The binder, an antibody Fv, covered a surface of strands and loops on a PilZ domain-containing protein from Bradyrhizobium, where basic side chains lay beside small hydrophobic patches.

Target: MVKLQLEPKAPLIECRLVDYSAGGACLEFSKPVQLPERFEMFHGNTRKRCRRVWSKGVRVGVSF

Starting design: VH: EVQLVESGGGLVQPGGSLRLSCAASGFTLSDYAIHWVRQAPGKGLEWVASIDLYVGFTSYADSVKGRFTISADTSKNTAYLQMNSLRAEDTAVYYCAREEKTLSGGYFHDWFDYWGQGTLVTVSS VL: DIQMTQSPSSLSASVGDRVTITCRASQSIDDPDLAWYQQKPGKAPKLLIYSASILQSGVPSRFSGSRSGTDFTLTISSLQPEDFATYYCQQRDSDGTYTFGQGTKVELK

Predicted structure:
């Protein structure tokens, strides 16, 4: 479970972490979601600046 | 008017503990991130720790991990820094600061828009 | 991890001079999220510029910020007596940690 912040003070979006490495992650949603190019991801005590690299169906690939 | 007021500084021996407070007024603490930034005498600024209650996130500088704990009490609109196993190199003025964020040009931007006056911690035999 | 190297460490200038202070990132960064702070002796830092180039409300227009590649620059177009202070840049790593430059002391010549 990870939280995404797409805009300051906006409600957080939760998603599943399918894959996670030092350089990026694969995020999975319950339905297709349109994400901005850049957003913040919170996973445990880790905050990451994310850039959306690809999007396919319910999965989104990000780089850090 | 936004204010941050630090308290709890003082003289403590190496290995001792101290708890700093950062009382916020003019804004709701749970809507912002609060940071502790310290400055050793005659030296530059060093970020120490942060807490973001809106997201539920804390982070620490490597130099204080395992020894310092940042927390907050929303009913008192106050953030805290619990400092344990203090060392001489922890001697500094400790500031608390409020983080503001915006989204501009597709980027998240964060900066520290308000700072308290600081509280001095001296770790000495 | 990105290191910020601030230069010069100190400078001497006269009222009216154009002053330039640089922070250099150790690696290329896409994010222009860099802030500049002014600190006078015995006082807390004060925000001048955020997002590399956006002037904080209430800060005189003689202050400006810019970016060229890995170099971020704070410029004071015409130094005033109240501008003698130490200046710090600050950025956030992608991991959510914060780094300040080591500071630049601007002194009266």
């Amino acid at each position: 479970m990870v939280k995404l912040q797409l805009e300051p003070k906006a409600p957080l979006i939760e998603c599943r972490l399918v894959d996670y490495s030092a350089g990026g992650a694969c995020l999975e949603f319950s339905k297709p979601v349109q994400l901005p190019e850049r957003f913040e991801m919170f996973h445990g005590n880790t905050r990451k600046r994310c850039r959306r690299v690809w999007s396919k169906g319910v999965r989104v690939g990000v780089s850090f | 008017e936004v204010q941050l007021v630090e308290s709890g500084g003082g003289l403590v021996q190496p290995g001792g503990s101290l708890r700093l407070s950062c009382a916020a007024s003019g804004f709701t603490l749970s809507d912002y991130a609060i940071h502790w930034v310290r400055q050793a005498p005659g030296k530059g600024l060093e970020w120490v720790a942060s807490i973001d209650l809106y997201v539920g996130f804390t982070s620490y500088a490597d130099s204080v991990k395992g020894r310092f704990t940042i927390s907050a009490d929303t009913s008192k609109n106050t953030a805290y820094l619990q400092m344990n196993s203090l060392r001489a190199e922890d001697t500094a003025v400790y500031y608390c600061a409020r983080e503001e964020k915006t989204l501009s040009g597709g980027y998240f931007h964060d900066w520290f828009d308000y700072w308290g006056q600081g509280t001095l911690v001296t770790v000495s035999s | 991890d990105i290191q910020m190297t601030q230069s010069p460490s100190s400078l001497s200038a006269s009222v009216g001079d154009r002053v330039t202070i640089t922070c250099r990132a150790s690696q290329s960064i896409d994010d222009p999220d860099l802030a500049w702070y002014q600190q006078k002796p015995g006082k807390a830092p004060k925000l001048l510029i955020y997002s590399a180039s956006i002037l904080q409300s209430g800060v005189p227009s003689r202050f400006s910020g810019s970016r060229s590649g890995t170099d971020f620059t704070l410029t004071i177009s015409s130094l005033q007596p109240e501008d003698f202070a130490t200046y710090y840049c600050q950025q956030r790593d992608s991991d959510g940690t914060y780094t300040f430059g080591q500071g630049t002391k601007v002194e009266l010549k």

Binder residues carry HC (heavy chain) or LC (light chain), and residues without a prefix belong to the target. Numbering is sequential along each chain. All structures and outcomes were computed predictions, and none was confirmed by experiment.

## Round 1

HC F57H + LC G96L replaced a CDR-H2 phenylalanine that lay against F42, N45, T46 and R47, and a CDR-L3 glycine that shared a backbone hydrogen bond with R47. The variant scored below the starting design, which remained the parent sequence. The histidine bonded to the N45 backbone but left R47, while the leucine touched R47 without the backbone bond. A looser hold on R47 probably contributed.

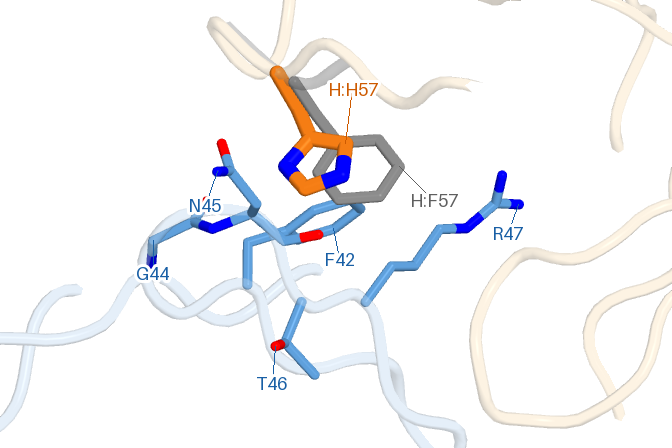
HC F57H is shown with F42 and G44 to R47, the old side chain in gray, the new one in orange and target residues in blue. Dashes in these pictures mark polar contacts in a single prediction; the text counts only contacts that most of the models share.

## Round 2

HC V55I + HC K101F altered a CDR-H2 valine that contacted K3, L12 and F42, and a CDR-H3 lysine that hydrogen-bonded to Q5 and rested on P8. The predicted loss was large, and the pair was dropped. The complex could not be modelled reliably, so no contacts explained the result.

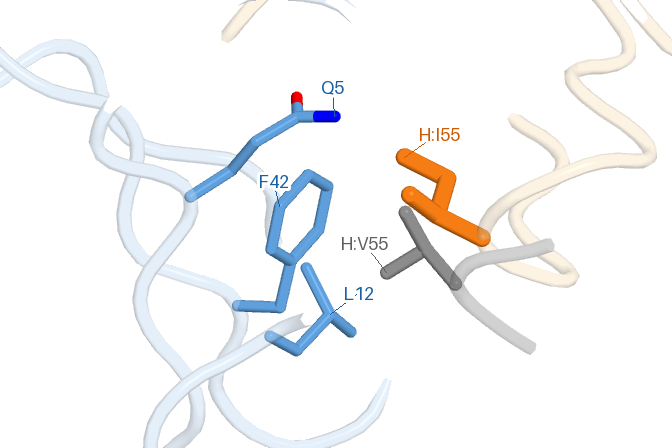
HC V55I is shown with Q5, L12 and F42.

## Round 3

HC Y32H + HC G106L + HC F108V changed residues that grazed K9 and R38, respectively, and a CDR-H3 ring that spanned Q5 to P8 and E40. Computed binding went down sharply, and the parent sequence stood. No dependable binding geometry emerged, but valine was plausibly too small to cover the ring's surface.

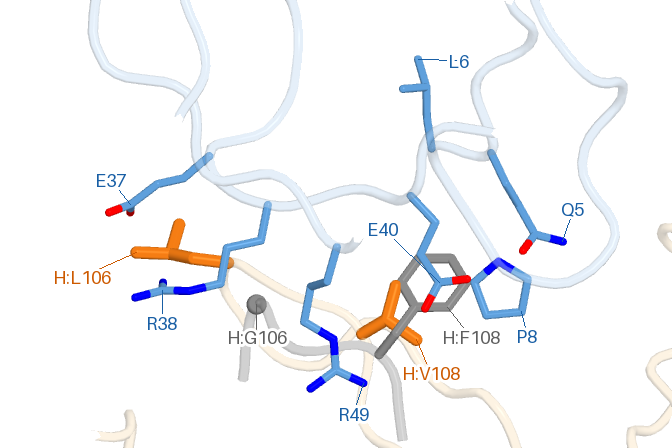
HC F108V + HC G106L are shown with target residues including P8, R38 and E40.

## Round 4

HC F108S + LC D33N exchanged the same ring, along with a CDR-L1 aspartate salt-bridged to R49. The pair was computed to be strongly unfavorable and was discarded. Placement on the target was again uncertain. Removing the aromatic surface, the negative charge or both could have been responsible.

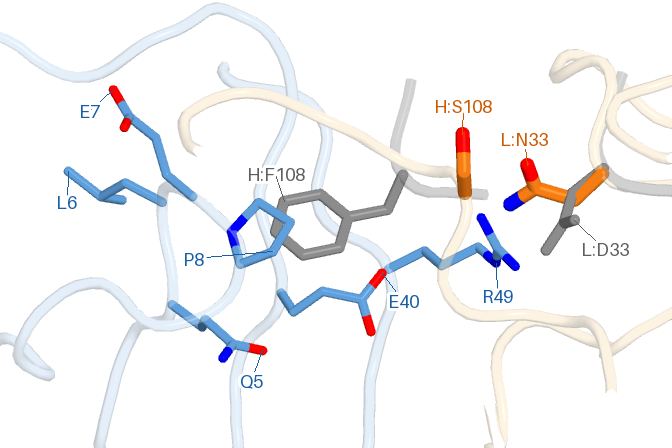
HC F108S + LC D33N are overlaid on the parent pose, with Q5 to P8, E40 and R49.

## Round 5

HC F57G + LC D30V replaced the ring beside F42 and R47 and a CDR-L1 aspartate at the fringe of R38 and R51. The variant scored far below the parent sequence and was set aside. Its binding mode was unresolved, although glycine would be expected to leave the F42 patch exposed and loosen the loop.

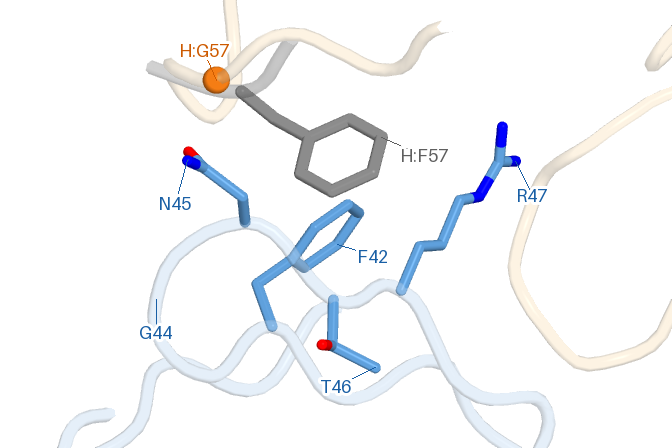
HC F57G is overlaid on the parent pose, with F42 and G44 to R47.

## Round 6

HC A33F + HC F108W enlarged a CDR-H1 alanine with no lasting target contact and the ring over Q5 to P8 and E40. Computed binding went up, and the variant became the parent sequence. HC F33 reached F42 and R47, while HC W108 extended to R38 and F39 and hydrogen-bonded to the R38 backbone. The added aromatic surface at either site may have outweighed the bonds that HC Y54 lost to the K9 and A10 backbone.

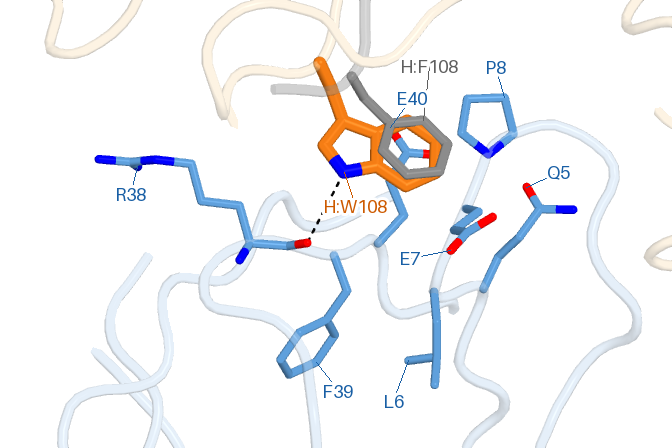
HC F108W is shown with Q5 to P8 and R38 to E40.

## Round 7

HC W111R + LC S94D changed a CDR-H3 tryptophan without persistent target contact and a CDR-L3 serine that skimmed R47, K48 and R49. The pair gave a predicted gain and was carried forward. LC D94 formed a backbone hydrogen bond with K48, whereas HC R111 found no partner. Salt bridges appeared from HC D110 to R47 and from LC D30 to R51, and the one from LC D95 to K48 disappeared. The benefit may therefore have been partly indirect.

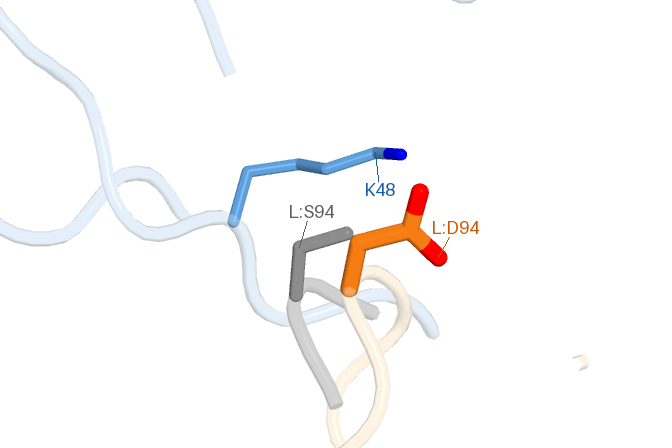
LC S94D is shown with K48.

## Round 8

HC G106Q + LC G96Y added side chains to a glycine near R38 and the glycine bonded to the R47 backbone. The pair was expected to hurt binding and was not kept. The glutamine hydrogen-bonded to E37 and the tyrosine to E40 and R49, but the binder shifted, and HC F33 and HC F57 left F42. As with leucine at LC position 96, the backbone bond vanished, suggesting that this close approach suited glycine.

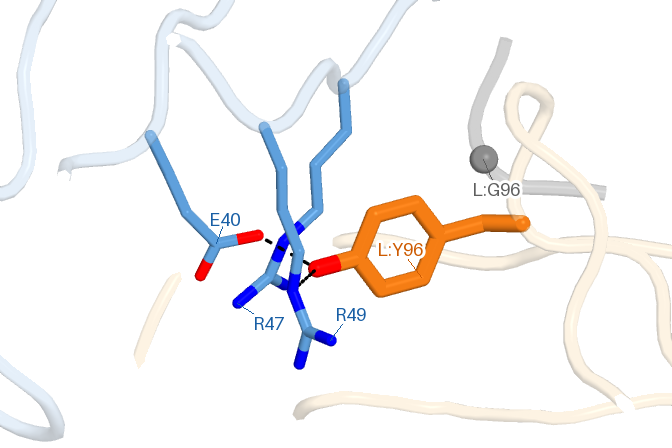
LC G96Y is shown with E40, R47 and R49.

## Round 9

HC F33A + HC W108Y removed the ring against F42 and R47 and replaced the tryptophan that stretched from Q5 and P8 to R38 and R49. A predicted loss left the parent sequence unchanged. The alanine made no stable contact. The tyrosine bonded to the F39 and E40 backbone but no longer reached Q5, E7 or P8, so reduced coverage at either site was a likely cause.

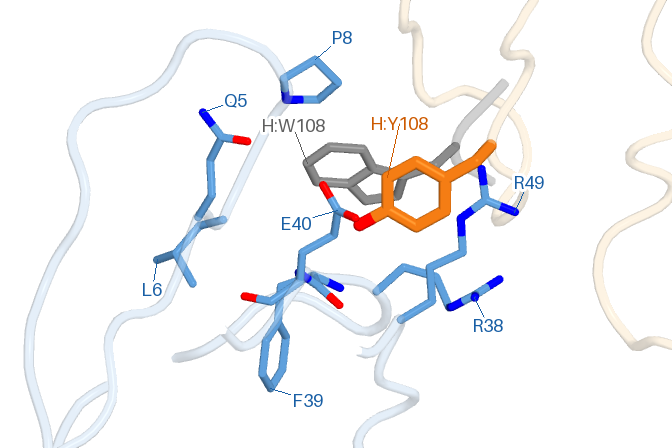
HC W108Y is shown with target residues including P8, F39, E40 and R49.

## Round 10

HC Y54D + HC F57W altered a CDR-H2 tyrosine loosely touching Q5 and A10 to L12, and the phenylalanine on F42 and N45 to R47. The pair was computed to be unfavorable and was dropped. The aspartate only brushed L12. The tryptophan bonded to the N45 backbone but lost T46, and HC W108 moved off Q5 and E7. The larger ring may have disturbed the fit.

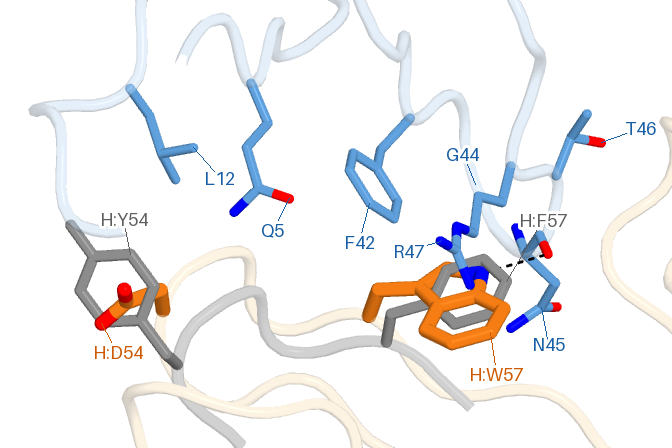
HC F57W + HC Y54D are shown with target residues including L12, F42, N45 and T46.

## Round 11

HC D31G + HC F33Y + HC S59P changed a marginal contact with K9, the ring on F42 and R47, and a serine at the edge of N45. Computed binding fell steeply, and the parent sequence was retained. The tyrosine hydrogen-bonded to R47 but gave up F42, and HC D110 lost its salt bridge to R47. The hydroxyl may have upset the network around R47, or proline may have strained CDR-H2.

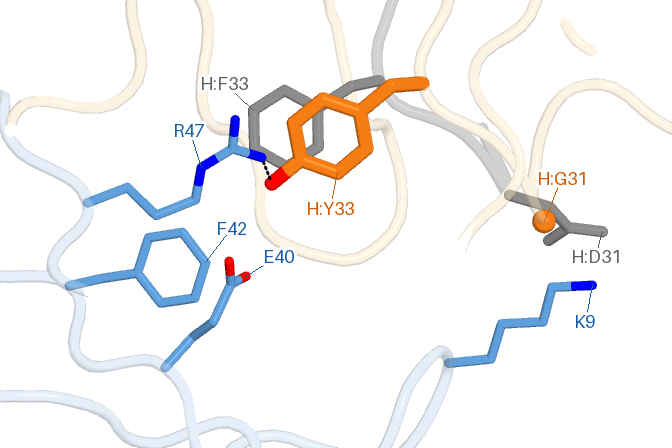
HC F33Y + HC D31G are shown with K9, E40, F42 and R47.

## Round 12

HC E99W + HC Y107W replaced a CDR-H3 glutamate salt-bridged to R47 and a tyrosine hydrogen-bonded to R38. The variant was discarded after a large predicted loss. HC W99 made no sustained contact, and HC W107 lay against R38 without the hydrogen bond. Trading an acidic partner of R47 for a bulky ring was the likelier cause, though it was not tested alone.

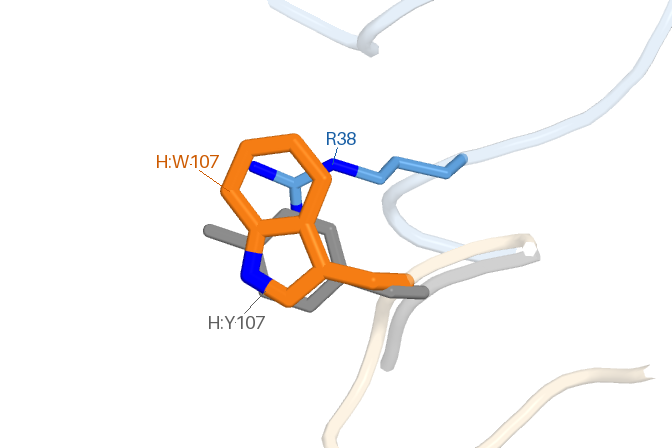
HC Y107W is shown with R38.

## Round 13

HC E100D + LC D31I + LC R92F altered a glutamate near K9, an aspartate salt-bridged to R38, and a CDR-L3 arginine that paired with E40 and bonded to the R47 backbone. The set scored far below the parent sequence and was not adopted. HC D100 stayed peripheral, LC I31 only grazed R38 and R49, and LC F92 leaned on R47 and R49. Nonpolar contact apparently could not replace the lost charge pairs.

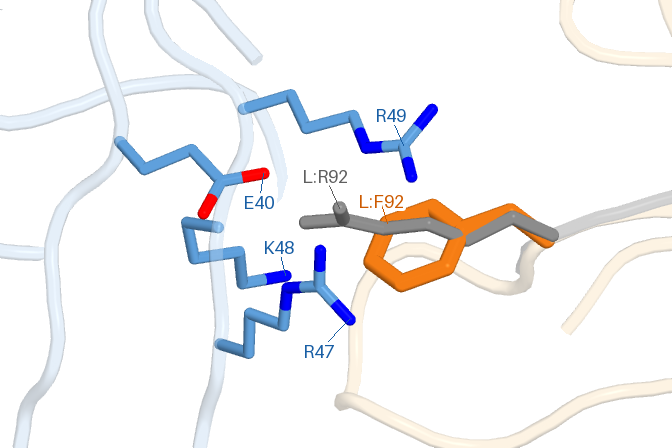
LC R92F is shown with E40 and R47 to R49.

## Round 14

HC K101F + HC L103K + LC D31S changed a lysine now paired with E40, a leucine on E7 and P8, and the aspartate paired with R38. Computed binding went down, and the parent sequence stayed. HC F101 contacted P8 and K9, HC K103 formed a salt bridge with E7, and LC S31 hydrogen-bonded to R49. These contacts probably did not offset the bridges lost to E40 and R38.

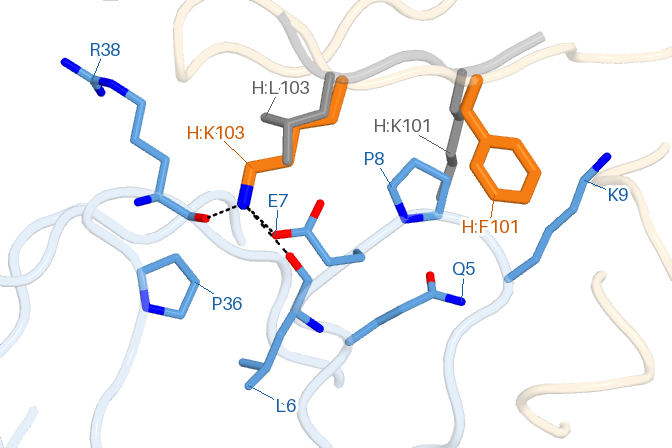
HC L103K + HC K101F are shown with Q5 to K9, P36 and R38.

## Round 15

HC F33H + HC K101R + HC D110T replaced the ring on F42 and R47, the lysine on P8 and E40, and a CDR-H3 aspartate bridging R47 and R49. The set was expected to hurt binding greatly and was rejected. HC R101 kept the E40 pairing, but HC H33 scarcely reached R47 and HC T110 lost contact. HC E99 also released R47. Although HC D52 gained a bridge there, the network around this arginine seemed weakened overall.

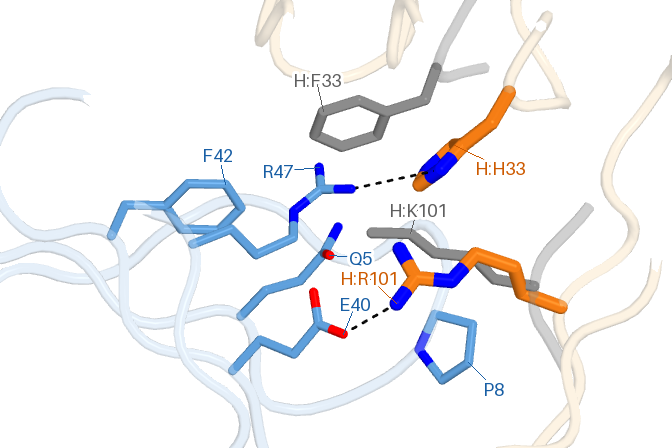
HC K101R + HC F33H are shown with Q5, P8, E40, F42 and R47.

## Round 16

HC D52N + HC K101E + HC Y107R changed a CDR-H2 aspartate with no regular contact, the lysine paired with E40 but close to the positive R47, and the tyrosine bonded to R38. The set was computed to be favorable and was kept. HC E101 retained P8 and formed a salt bridge with R47, HC N52 remained unengaged, and HC R107 lay against R38. Turning repulsion from R47 into attraction plausibly helped, despite like charges now facing E40 and R38, but no mutation was isolated.

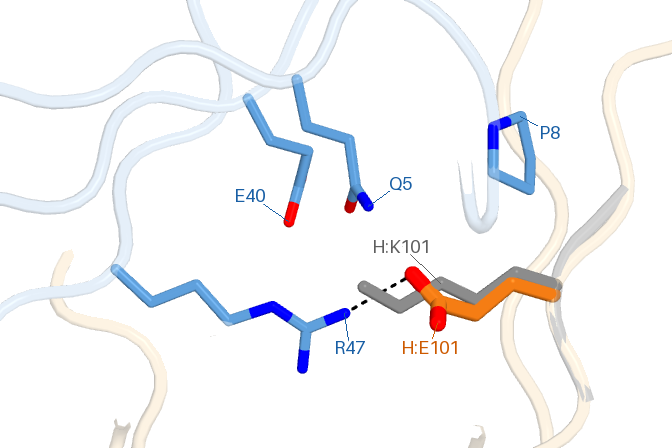
HC K101E is shown with Q5, P8, E40 and R47.

## Final design and target preferences

The round 16 variant was the best overall and scored far above the starting design. It carried HC A33F + HC D52N + HC K101E + HC Y107R + HC F108W + HC W111R + LC S94D.

Final design: VH: EVQLVESGGGLVQPGGSLRLSCAASGFTLSDYFIHWVRQAPGKGLEWVASINLYVGFTSYADSVKGRFTISADTSKNTAYLQMNSLRAEDTAVYYCAREEETLSGGRWHDRFDYWGQGTLVTVSS VL: DIQMTQSPSSLSASVGDRVTITCRASQSIDDPDLAWYQQKPGKAPKLLIYSASILQSGVPSRFSGSRSGTDFTLTISSLQPEDFATYYCQQRDDDGTYTFGQGTKVELK

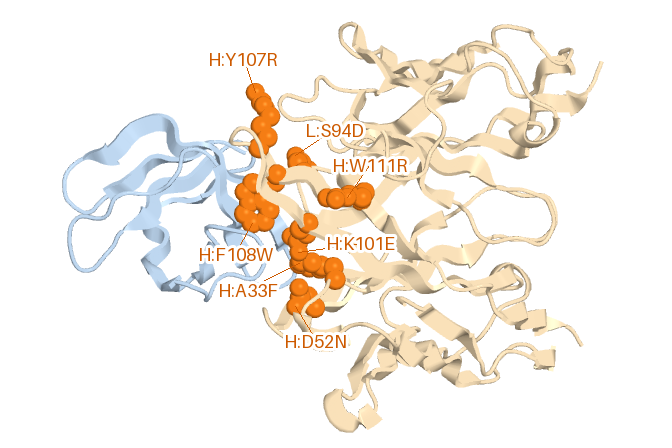
The whole final complex is shown with the target in pale blue, the binder in pale orange and side chains that differ from the start as orange spheres.

Because mutations always came in groups, preferences at single positions are inferences. The predictions favored acidic side chains around the target's arginines: HC E99, HC E101 and HC D110 at R47, HC D110 and LC D33 at R49, LC D31 at R38 and LC D30 at R51. LC R92 supplied a positive partner for E40. They also favored a broad aromatic, HC W108, between the Q5 to P8 segment and the E40 strand, and phenylalanines at HC positions 33 and 57 against F42 and R47. LC G96 allowed a close backbone approach to R47.

The predictions argued against shrinking HC position 108, substituting either phenylalanine, adding a bulky side chain at LC position 96, or replacing salt-bridging residues with neutral ones, even where the replacement offered new hydrogen bonds.